The target is an integral membrane sensor histidine kinase from Enterobacteriaceae, and the sequence shown may be just one domain of it. The binding site lies mostly on a face of β-strands and their neighboring loops, where charged side chains mingle with hydrophobic ones.

Target sequence: MLEELSLHEALHHLVNEFAFAERGIRCHFDYRLPTPPESETLVFTLYRLLQELLNNVCKHANASEVTILLCQRHARLYLEVHDNGSGISPQQQPGFGIQGMRERVSALGGELTLESLPGTRVIVNLPTNLQQTPL

The binder is a nanobody (VHH), numbered sequentially along its chain rather than by an antibody convention.

Starting sequence: DVQLQESGGGLVQAGGSLRLSCAASGSIDSLYAMGWWRQAPGKEREFVARISPDDYIELADSVKGRFTISIDSAENTLALQMNRLKPEDTAVYYCFAVSSRQYWGQGTQVTVSS

Predicted structure:
Amino acid sequence: MLEELSLHEALHHLVNEFAFAERGIRCHFDYRLPTPPESETLVFTLYRLLQELLNNVCKHANASEVTILLCQRHARLYLEVHDNGSGISPQQQPGFGIQGMRERVSALGGELTLESLPGTRVIVNLPTNLQQTPL
Amino acid sequence: DVQLQESGGGLVQAGGSLRLSCAASGSIDSLYAMGWWRQAPGKEREFVARISPDDYIELADSVKGRFTISIDSAENTLALQMNRLKPEDTAVYYCFAVSSRQYWGQGTQVTVSS
């Protein structure tokens, strides 16, 4: 019995719970973190962000593929979710919790970017050290 | 902060070629992705090309087979080779980069005469 799930295992379990194959969606999850983040806040935030982003993919009946990338470049973590469904024009009001996610990400020193077309791509970055608050 | 400087725009006859460049400078340590969008007069800005981790390349359907994107990682310079240009390719071309946030260049004009 595992006493604690790694971030990698927790995220794989989360993706599997969406049962994308039964929805007709090919899902590719690429986990490239060299080491798991030590911050419990980072781990929880990544899990919840991925959950919310994948819920949005499932609500778009047009997607047949979704890709998920989690990687690190220097001192920042990047979570990208890209589907091949309908895009969201930059001028449409977000109806899928994007603003709420952006606010939570910004509170942790990160940023959420949205690229519409091709499909919808959401890229979240977060600092690897959430204790970087210069006073 | 990341600064992006485009170059290589200009006037060209239909069927001709241009090569756009975008040099990235500043705080580029966490550079995640780079690409090109374009905006024709009176139209929405539209995606053209993107290069992201492991040199994964995406091209808009309207430019596949005609445009090629590449990056010189030693110079942090993005290139867009545009061949067999059409009047419909006329637009301001904007370089973009994703790192700690999304950054945009000032744009370079490409005009394709018929």
């Amino acid at each position: 019995m595992l006493e604690e799930l790694s971030l990698h295992e927790a995220l794989h379990h989360l993706v599997n719970e969406f049962a994308f194959a039964e929805r007709g969606i090919r899902c590719h999850f690429d986990y490239r973190l060299p080491t798991p983040p030590e911050s419990e806040t980072l781990v929880f935030t990544l899990y919840r962000l991925l959950q919310e982003l994948l819920n949005n993919v499932c609500k778009h009946a047009n997607a047949s593929e979704v890709t998920i990338l989690l990687c690190q470049r220097h001192a920042r973590l990047y979570l990208e979710v890209h589907d091949n469904g309908s895009g969201i024009s930059p001028q449409q009001q977000p109806g899928f919790g994007i603003q709420g996610m952006r606010e939570r990400v910004s509170a942790l020193g990160g940023e959420l970017t949205l690229e519409s077309l091709p499909g919808t791509r959401v890229i979240v970055n977060l600092p690897t050290n959430l204790q970087q608050t210069p006073l | 902060d990341v600064q992006l400087q485009e170059s290589g725009g200009g006037l060209v006859q239909a069927g001709g070629s241009l090569r756009l460049s975008c040099a990235a400078s500043g705080s580029i340590d966490s550079l995640y992705a780079m690409g090109w969008w374009r905006q024709a007069p009176g139209k929405e800005r539209e995606f053209v090309a993107r290069i992201s981790p492991d040199d994964y390349i995406e091209l808009a359907d309207s430019v596949k087979g005609r445009f090629t994107i590449s990056i010189d990682s030693a110079e942090n310079t993005l290139a867009l080779q545009m061949n067999r240009l059409k009047p419909e390719d006329t637009a301001v071309y904007y370089c973009f980069a994703v790192s700690s946030r999304q950054y945009w260049g000032q744009g370079t004009q490409v005009t394709v005469s018929s």

All structures and binding outcomes here are model predictions, so experiments might show something different. Each variant is made from the best design so far, called the reference, and compared with it.

The binder's Ser30, in CDR1, makes a backbone hydrogen bond to the target's Tyr78. Should the Ser30→Asp variant bind worse than the starting design?

No, it is predicted to bind better, and it becomes the reference. Asp30 keeps the same backbone bond, so the contacts do not explain the gain. Its negative charge may suit the nearby target residues Arg73 and Arg76.

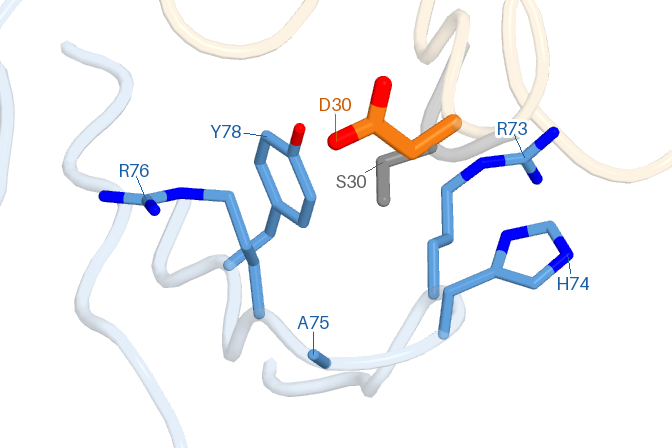
Ser30→Asp near the target's Arg73, His74, Arg76 and Tyr78, with the old side chain gray, the new one orange and target residues blue. Throughout, dashed lines are the polar contacts of just the one model drawn; the discussion ignores those that don't recur across predictions.

The binder's Tyr32, in CDR1, lies against the target's Arg73, Tyr78, Glu80 and Ile123 and hydrogen-bonds to Glu80. Pro53, in CDR2, only grazes the target's Arg32 and Leu69. Are Tyr32→Phe and Pro53→Val together likely to strengthen binding?

No, they are predicted to weaken it greatly. Phe32 retains much of the packing, trading Arg73 for Leu69, but has no hydroxyl to offer Glu80. Val53 meets the target's Cys71 and Arg73 and bonds to Arg32 through its backbone. Elsewhere, the binder's Trp37, Arg50 and Glu58 gain contacts with Leu117, Glu80 and His82, respectively. The lost hydrogen bond is a plausible cause, though either edit could be responsible.

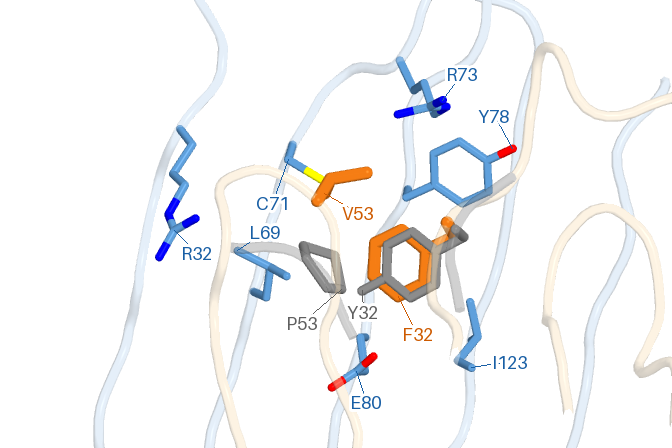
Tyr32→Phe and Pro53→Val with the target's Arg32, Leu69, Cys71, Arg73, Tyr78, Glu80 and Ile123.

In CDR3, the binder's Ser100 forms a backbone hydrogen bond with the target's Asn125. Is Ser100→Arg better, worse or a tie?

The prediction is a tie, so serine stays. Arg100 preserves the backbone bond and rests against the target's Arg76. Any benefit from that packing may be canceled by bringing positive charges together.

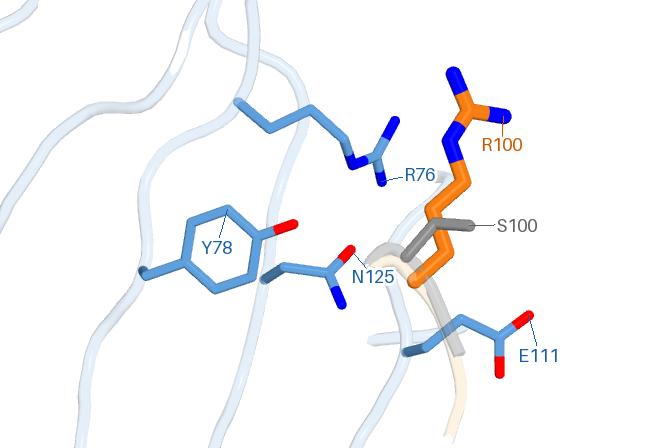
Ser100→Arg with the target's Arg76, Tyr78, Glu111 and Asn125.

The binder's Tyr32 still nestles among the target's Arg73, Tyr78 and Ile123 while bonding to Glu80. Should Tyr32→His bind worse than the reference?

Yes, it is predicted to be far worse, and the model cannot place the binder reliably. Histidine is aromatic and can form hydrogen bonds, but it is smaller and more polar. It probably cannot both fill this space and reach Glu80.

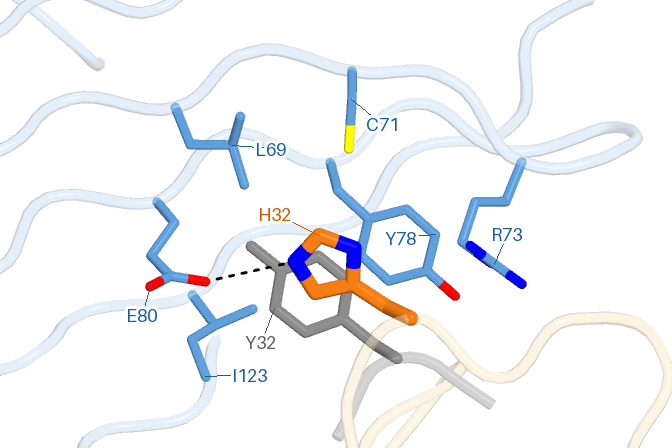
Tyr32→His with the target's Leu69, Arg73, Tyr78, Glu80 and Ile123.

The binder's Asp30 touches the target through its backbone bond to Tyr78. Is Asp30→Leu likely to strengthen binding?

No, the prediction is weaker binding, and aspartate stays. Leu30 leans on the target's His74 and Arg76, but the bond to Tyr78 disappears. New contacts from the binder's Trp37, Arg50 and Pro53 to Leu117, Glu80 and Arg73 do not compensate. Since aspartate outdoes both serine and leucine, negative charge may matter more here than added packing.

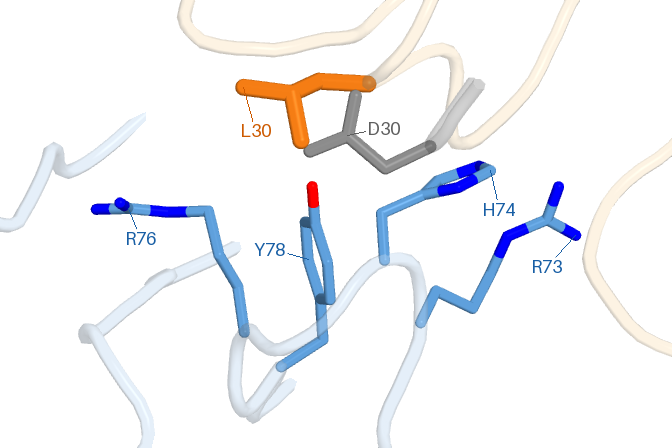
Asp30→Leu with the target's Arg73, His74, Arg76 and Tyr78.

The binder's Arg50, in CDR2, forms a salt bridge with the target's Glu115 and lies against Arg121 despite their like charges. Does Arg50→Asp come out better, worse or tied?

It comes out far worse in the prediction, with no dependable binding arrangement. An acid might seem a good partner for Arg121, but this position also faces the target's Glu80 and Glu115. Aspartate likely swaps attraction for repulsion and is too short to keep the packing.

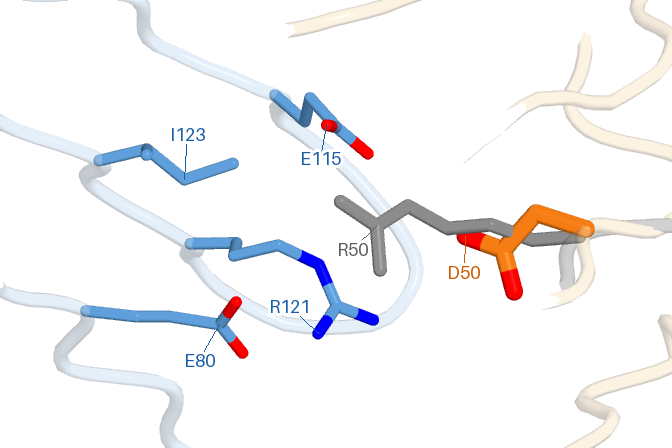
Arg50→Asp, overlaid on the earlier design's pose, with the target's Glu80, Glu115, Arg121 and Ile123.

The binder's Gln102, in CDR3, rests on the target's Thr113. Should we expect Gln102→Met to bind worse than the reference?

Yes, far worse, and the modelled placement becomes uncertain. Methionine is similar in size but lacks the amide, which may suit the polar surroundings of Thr113 and Glu115. That modest contact alone does not explain so large a loss.

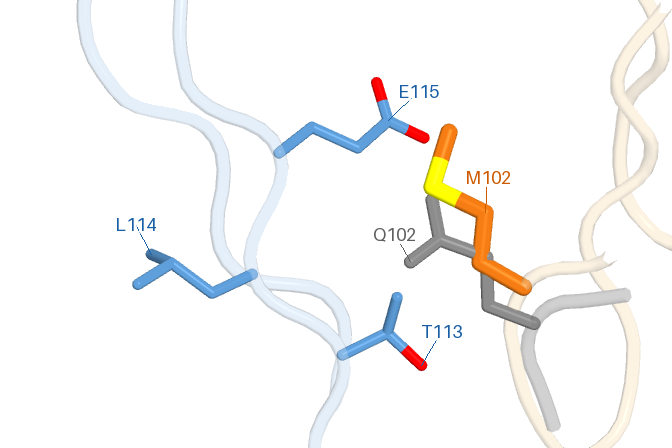
Gln102→Met with the target's Thr113, Leu114 and Glu115.

The binder's Tyr56, in CDR2, has no lasting contact with the target, while Ser100 has its backbone bond to Asn125. Are Tyr56→Arg and Ser100→Leu together likely to strengthen binding?

Yes, the prediction improves, and both edits enter the reference. Arg56 forms a salt bridge with the target's Glu80, although it also approaches the positive Arg121. Leu100 keeps the backbone bond and lies against Arg76, without the charge repulsion that arginine brought to this position. Either edit or both could supply the gain.

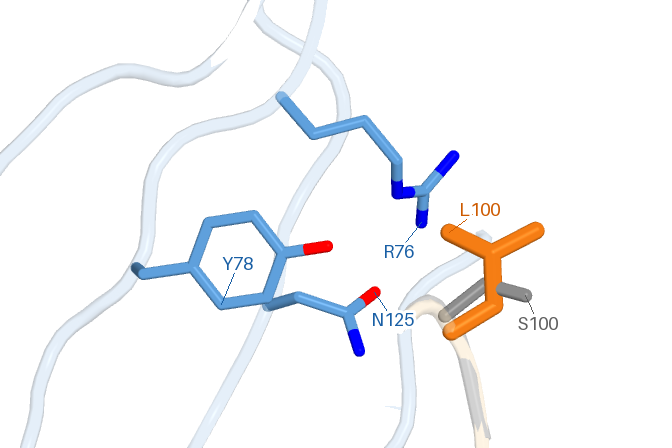
Ser100→Leu with the target's Arg76, Tyr78 and Asn125.

In this reference, the binder's Tyr32 contacts the target's Arg73, Tyr78 and Ile123 and bonds to Glu80, while Arg101, in CDR3, rests against Glu111. Is the pairing of Tyr32→Asn and Arg101→Ile better, worse or a tie?

It is predicted to be far worse, and no convincing complex emerges. Asparagine gives up the ring, and isoleucine puts a hydrophobic group beside an acid. The earlier histidine result makes position 32 the natural suspect, but this variant cannot separate the edits.

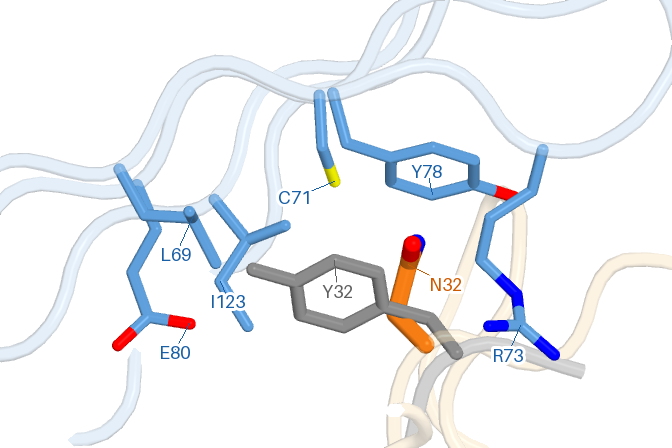
Tyr32→Asn, overlaid on the earlier design's pose, with the target's Arg73, Tyr78, Glu80 and Ile123.

The backbone of the binder's Ser99, in CDR3, hydrogen-bonds to the target's Tyr78. Should Ser99→Val bind worse than the reference?

Yes, predicted binding is much poorer, and the model finds no settled position for the binder. Valine has the same backbone groups, but its branched side chain may crowd the interface or alter the loop's shape. A backbone contact does not guarantee that the side chain is free to change.

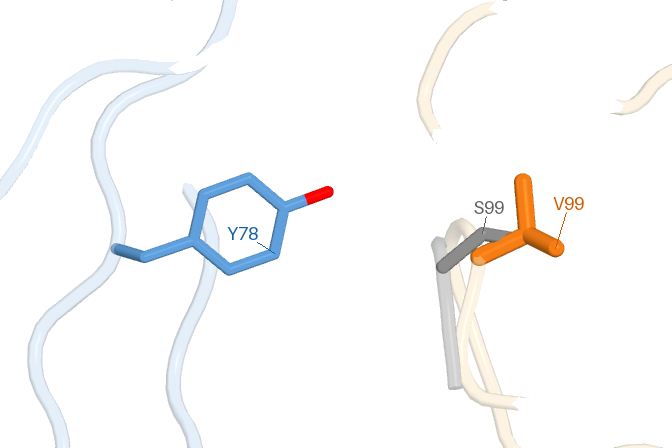
Ser99→Val with the target's Tyr78.

The binder's Tyr32 bonds to the target's Glu80 amid Arg73, Tyr78 and Ile123, and Arg50 pairs with Glu115 alongside Arg121. Are Tyr32→Trp and Arg50→His together likely to strengthen binding?

No, they are predicted to weaken it sharply, leaving no trustworthy pose. Tryptophan may be too bulky for the tyrosine's space, while histidine is shorter than arginine and mostly uncharged. Either change could account for the loss.

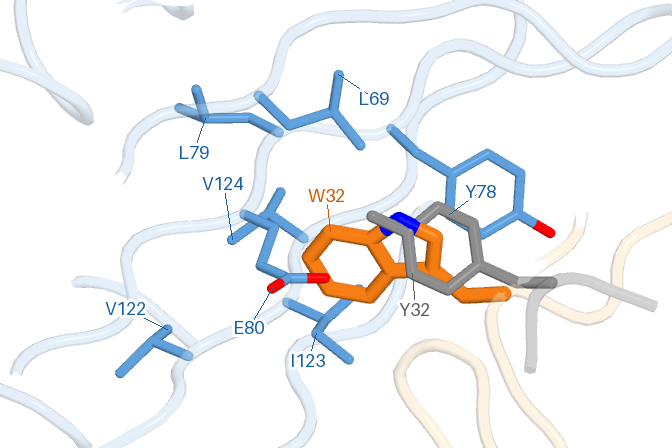
Tyr32→Trp, overlaid on the earlier design's pose, with the target's Leu69, Tyr78, Glu80 and Ile123.

The binder's Glu58, in CDR2, forms a salt bridge with the target's Arg121. Where does Glu58→Gln land: better, worse or tied?

Its predicted binding is far worse. Gln58 still hydrogen-bonds to Arg121 and has nearly the same shape, which points to the missing charge. The acid may also offset repulsion between Arg121 and the binder's own Arg50 and Arg56.

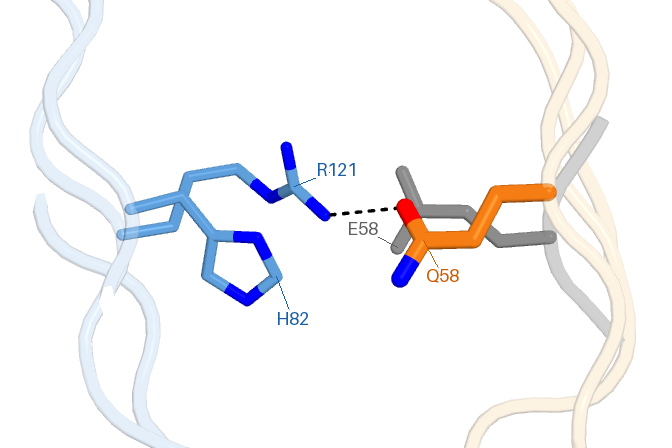
Glu58→Gln with the target's His82 and Arg121.

The binder's Arg50 still makes its salt bridge to the target's Glu115 and lies along Arg121. Should Arg50→Tyr bind worse than the reference?

Yes, far worse by prediction, with the binder's placement again in doubt. A ring could in principle stack against Arg121, but it cannot replace the salt bridge. Together with the aspartate and histidine variants, this suggests that the position needs a long, positive side chain.

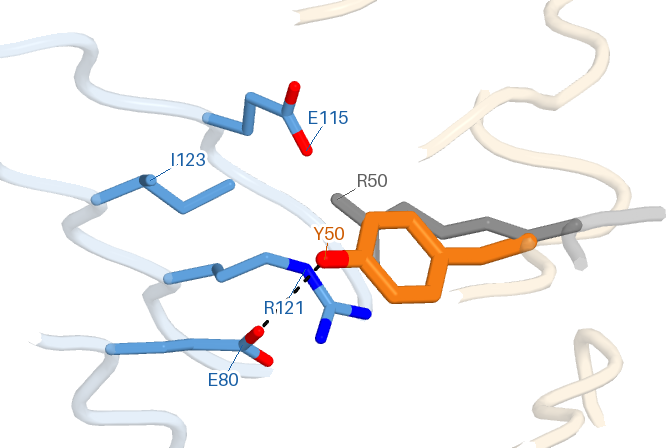
Arg50→Tyr, overlaid on the earlier design's pose, with the target's Glu80, Glu115, Arg121 and Ile123.

The binder's Leu31, in CDR1, makes a backbone hydrogen bond to the target's Arg73. Is Leu31→Phe likely to strengthen binding?

Yes, it is predicted to, and this variant becomes the reference. Phe31 keeps the bond, the binder's Asp29 gains a backbone bond to Arg73, and Arg101 loses its packing against Glu111. The ring itself makes no target contact, so it may help indirectly by shaping CDR1.

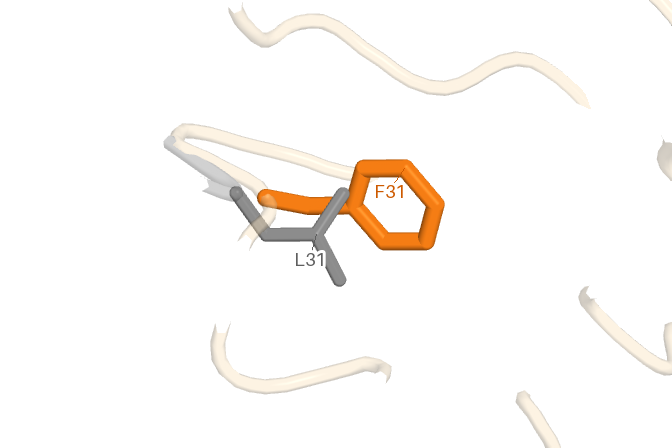
Leu31→Phe, with no target residue close enough to be drawn.

The binder's Asp54, in CDR2, forms a salt bridge with the target's Arg32. Is Asp54→Glu better, worse or a tie?

The prediction is worse, so aspartate stays. Glu54 keeps the salt bridge and even adds packing against Arg32, so the contacts offer no clear explanation. The longer, more flexible side chain may cost more to hold in place.

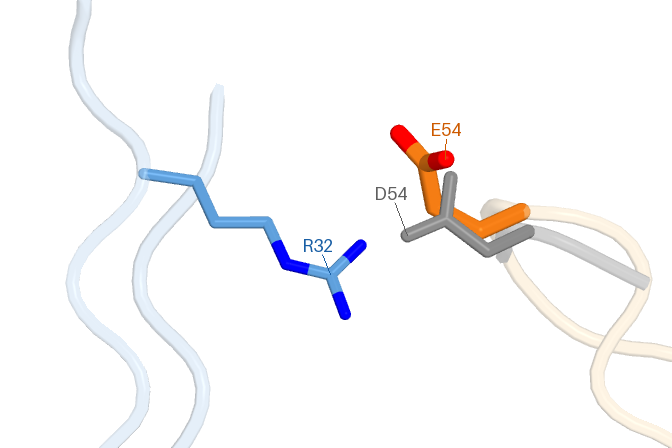
Asp54→Glu with the target's Arg32.

The binder's Arg101 now only brushes the target's Glu111 and Thr113. Should Arg101→Asn bind worse than the reference?

No, it is predicted to bind about the same, and the reference stands. Asn101 rests against Glu111, and the binder's Gln102 regains contact with Thr113. Arginine's charge appears to contribute little in this design.

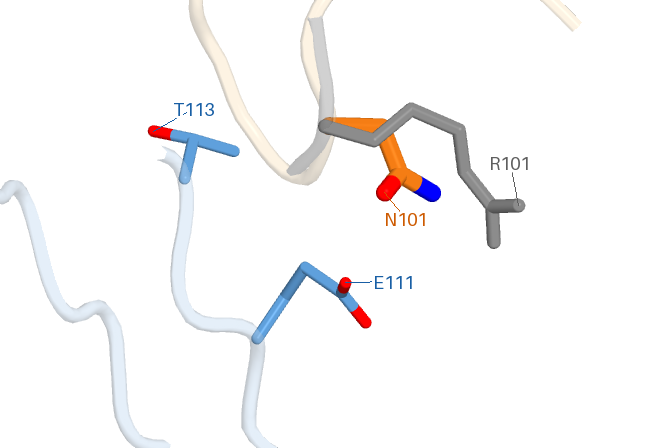
Arg101→Asn with the target's Glu111 and Thr113.

The best design overall carries Ser30→Asp, Leu31→Phe, Tyr56→Arg and Ser100→Leu. It is predicted to bind far better than the starting design, and its interface is modelled with confidence.

Final sequence: DVQLQESGGGLVQAGGSLRLSCAASGSIDDFYAMGWWRQAPGKEREFVARISPDDRIELADSVKGRFTISIDSAENTLALQMNRLKPEDTAVYYCFAVSLRQYWGQGTQVTVSS

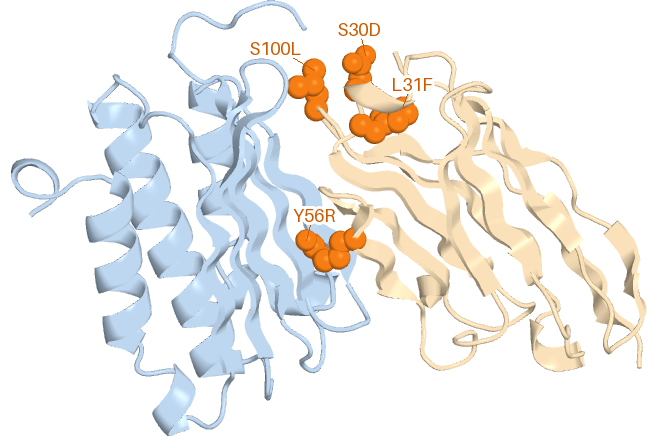
The whole final complex, with the target pale blue, the binder pale orange and side chains that differ from the start shown as orange spheres.

The predictions favor a binder built around Tyr32, whose ring meets the target's Arg73, Tyr78 and Ile123 and whose hydroxyl can reach Glu80. In CDR2, they favor matched charges: Arg50 for the target's Glu115, Glu58 for Arg121 and the short Asp54 for Arg32. In CDR3, they favor a small Ser99, with backbone bonds to the target's Tyr78 and Asn125, and a polar Gln102.

The gains come around this core. CDR1 does best with an acid at 30 and phenylalanine at 31, with the backbones of residues 29 and 31 holding the target's Arg73. The binder's Arg56 and Leu100 are supported only as a pair; in the final model Leu100 still lies on Arg76, but Arg56 no longer bridges to Glu80 and sits near the target's Arg32 and Arg121. Position 101 accepts arginine or asparagine.

The predictions argue against replacing Tyr32 or Arg50, neutralizing Glu58, lengthening Asp54, or placing hydrophobic side chains at binder positions 30, 99 and 102. On this surface, extra contacts alone are a poor guide to predicted binding, and the charge and fit of each side chain seem to matter more.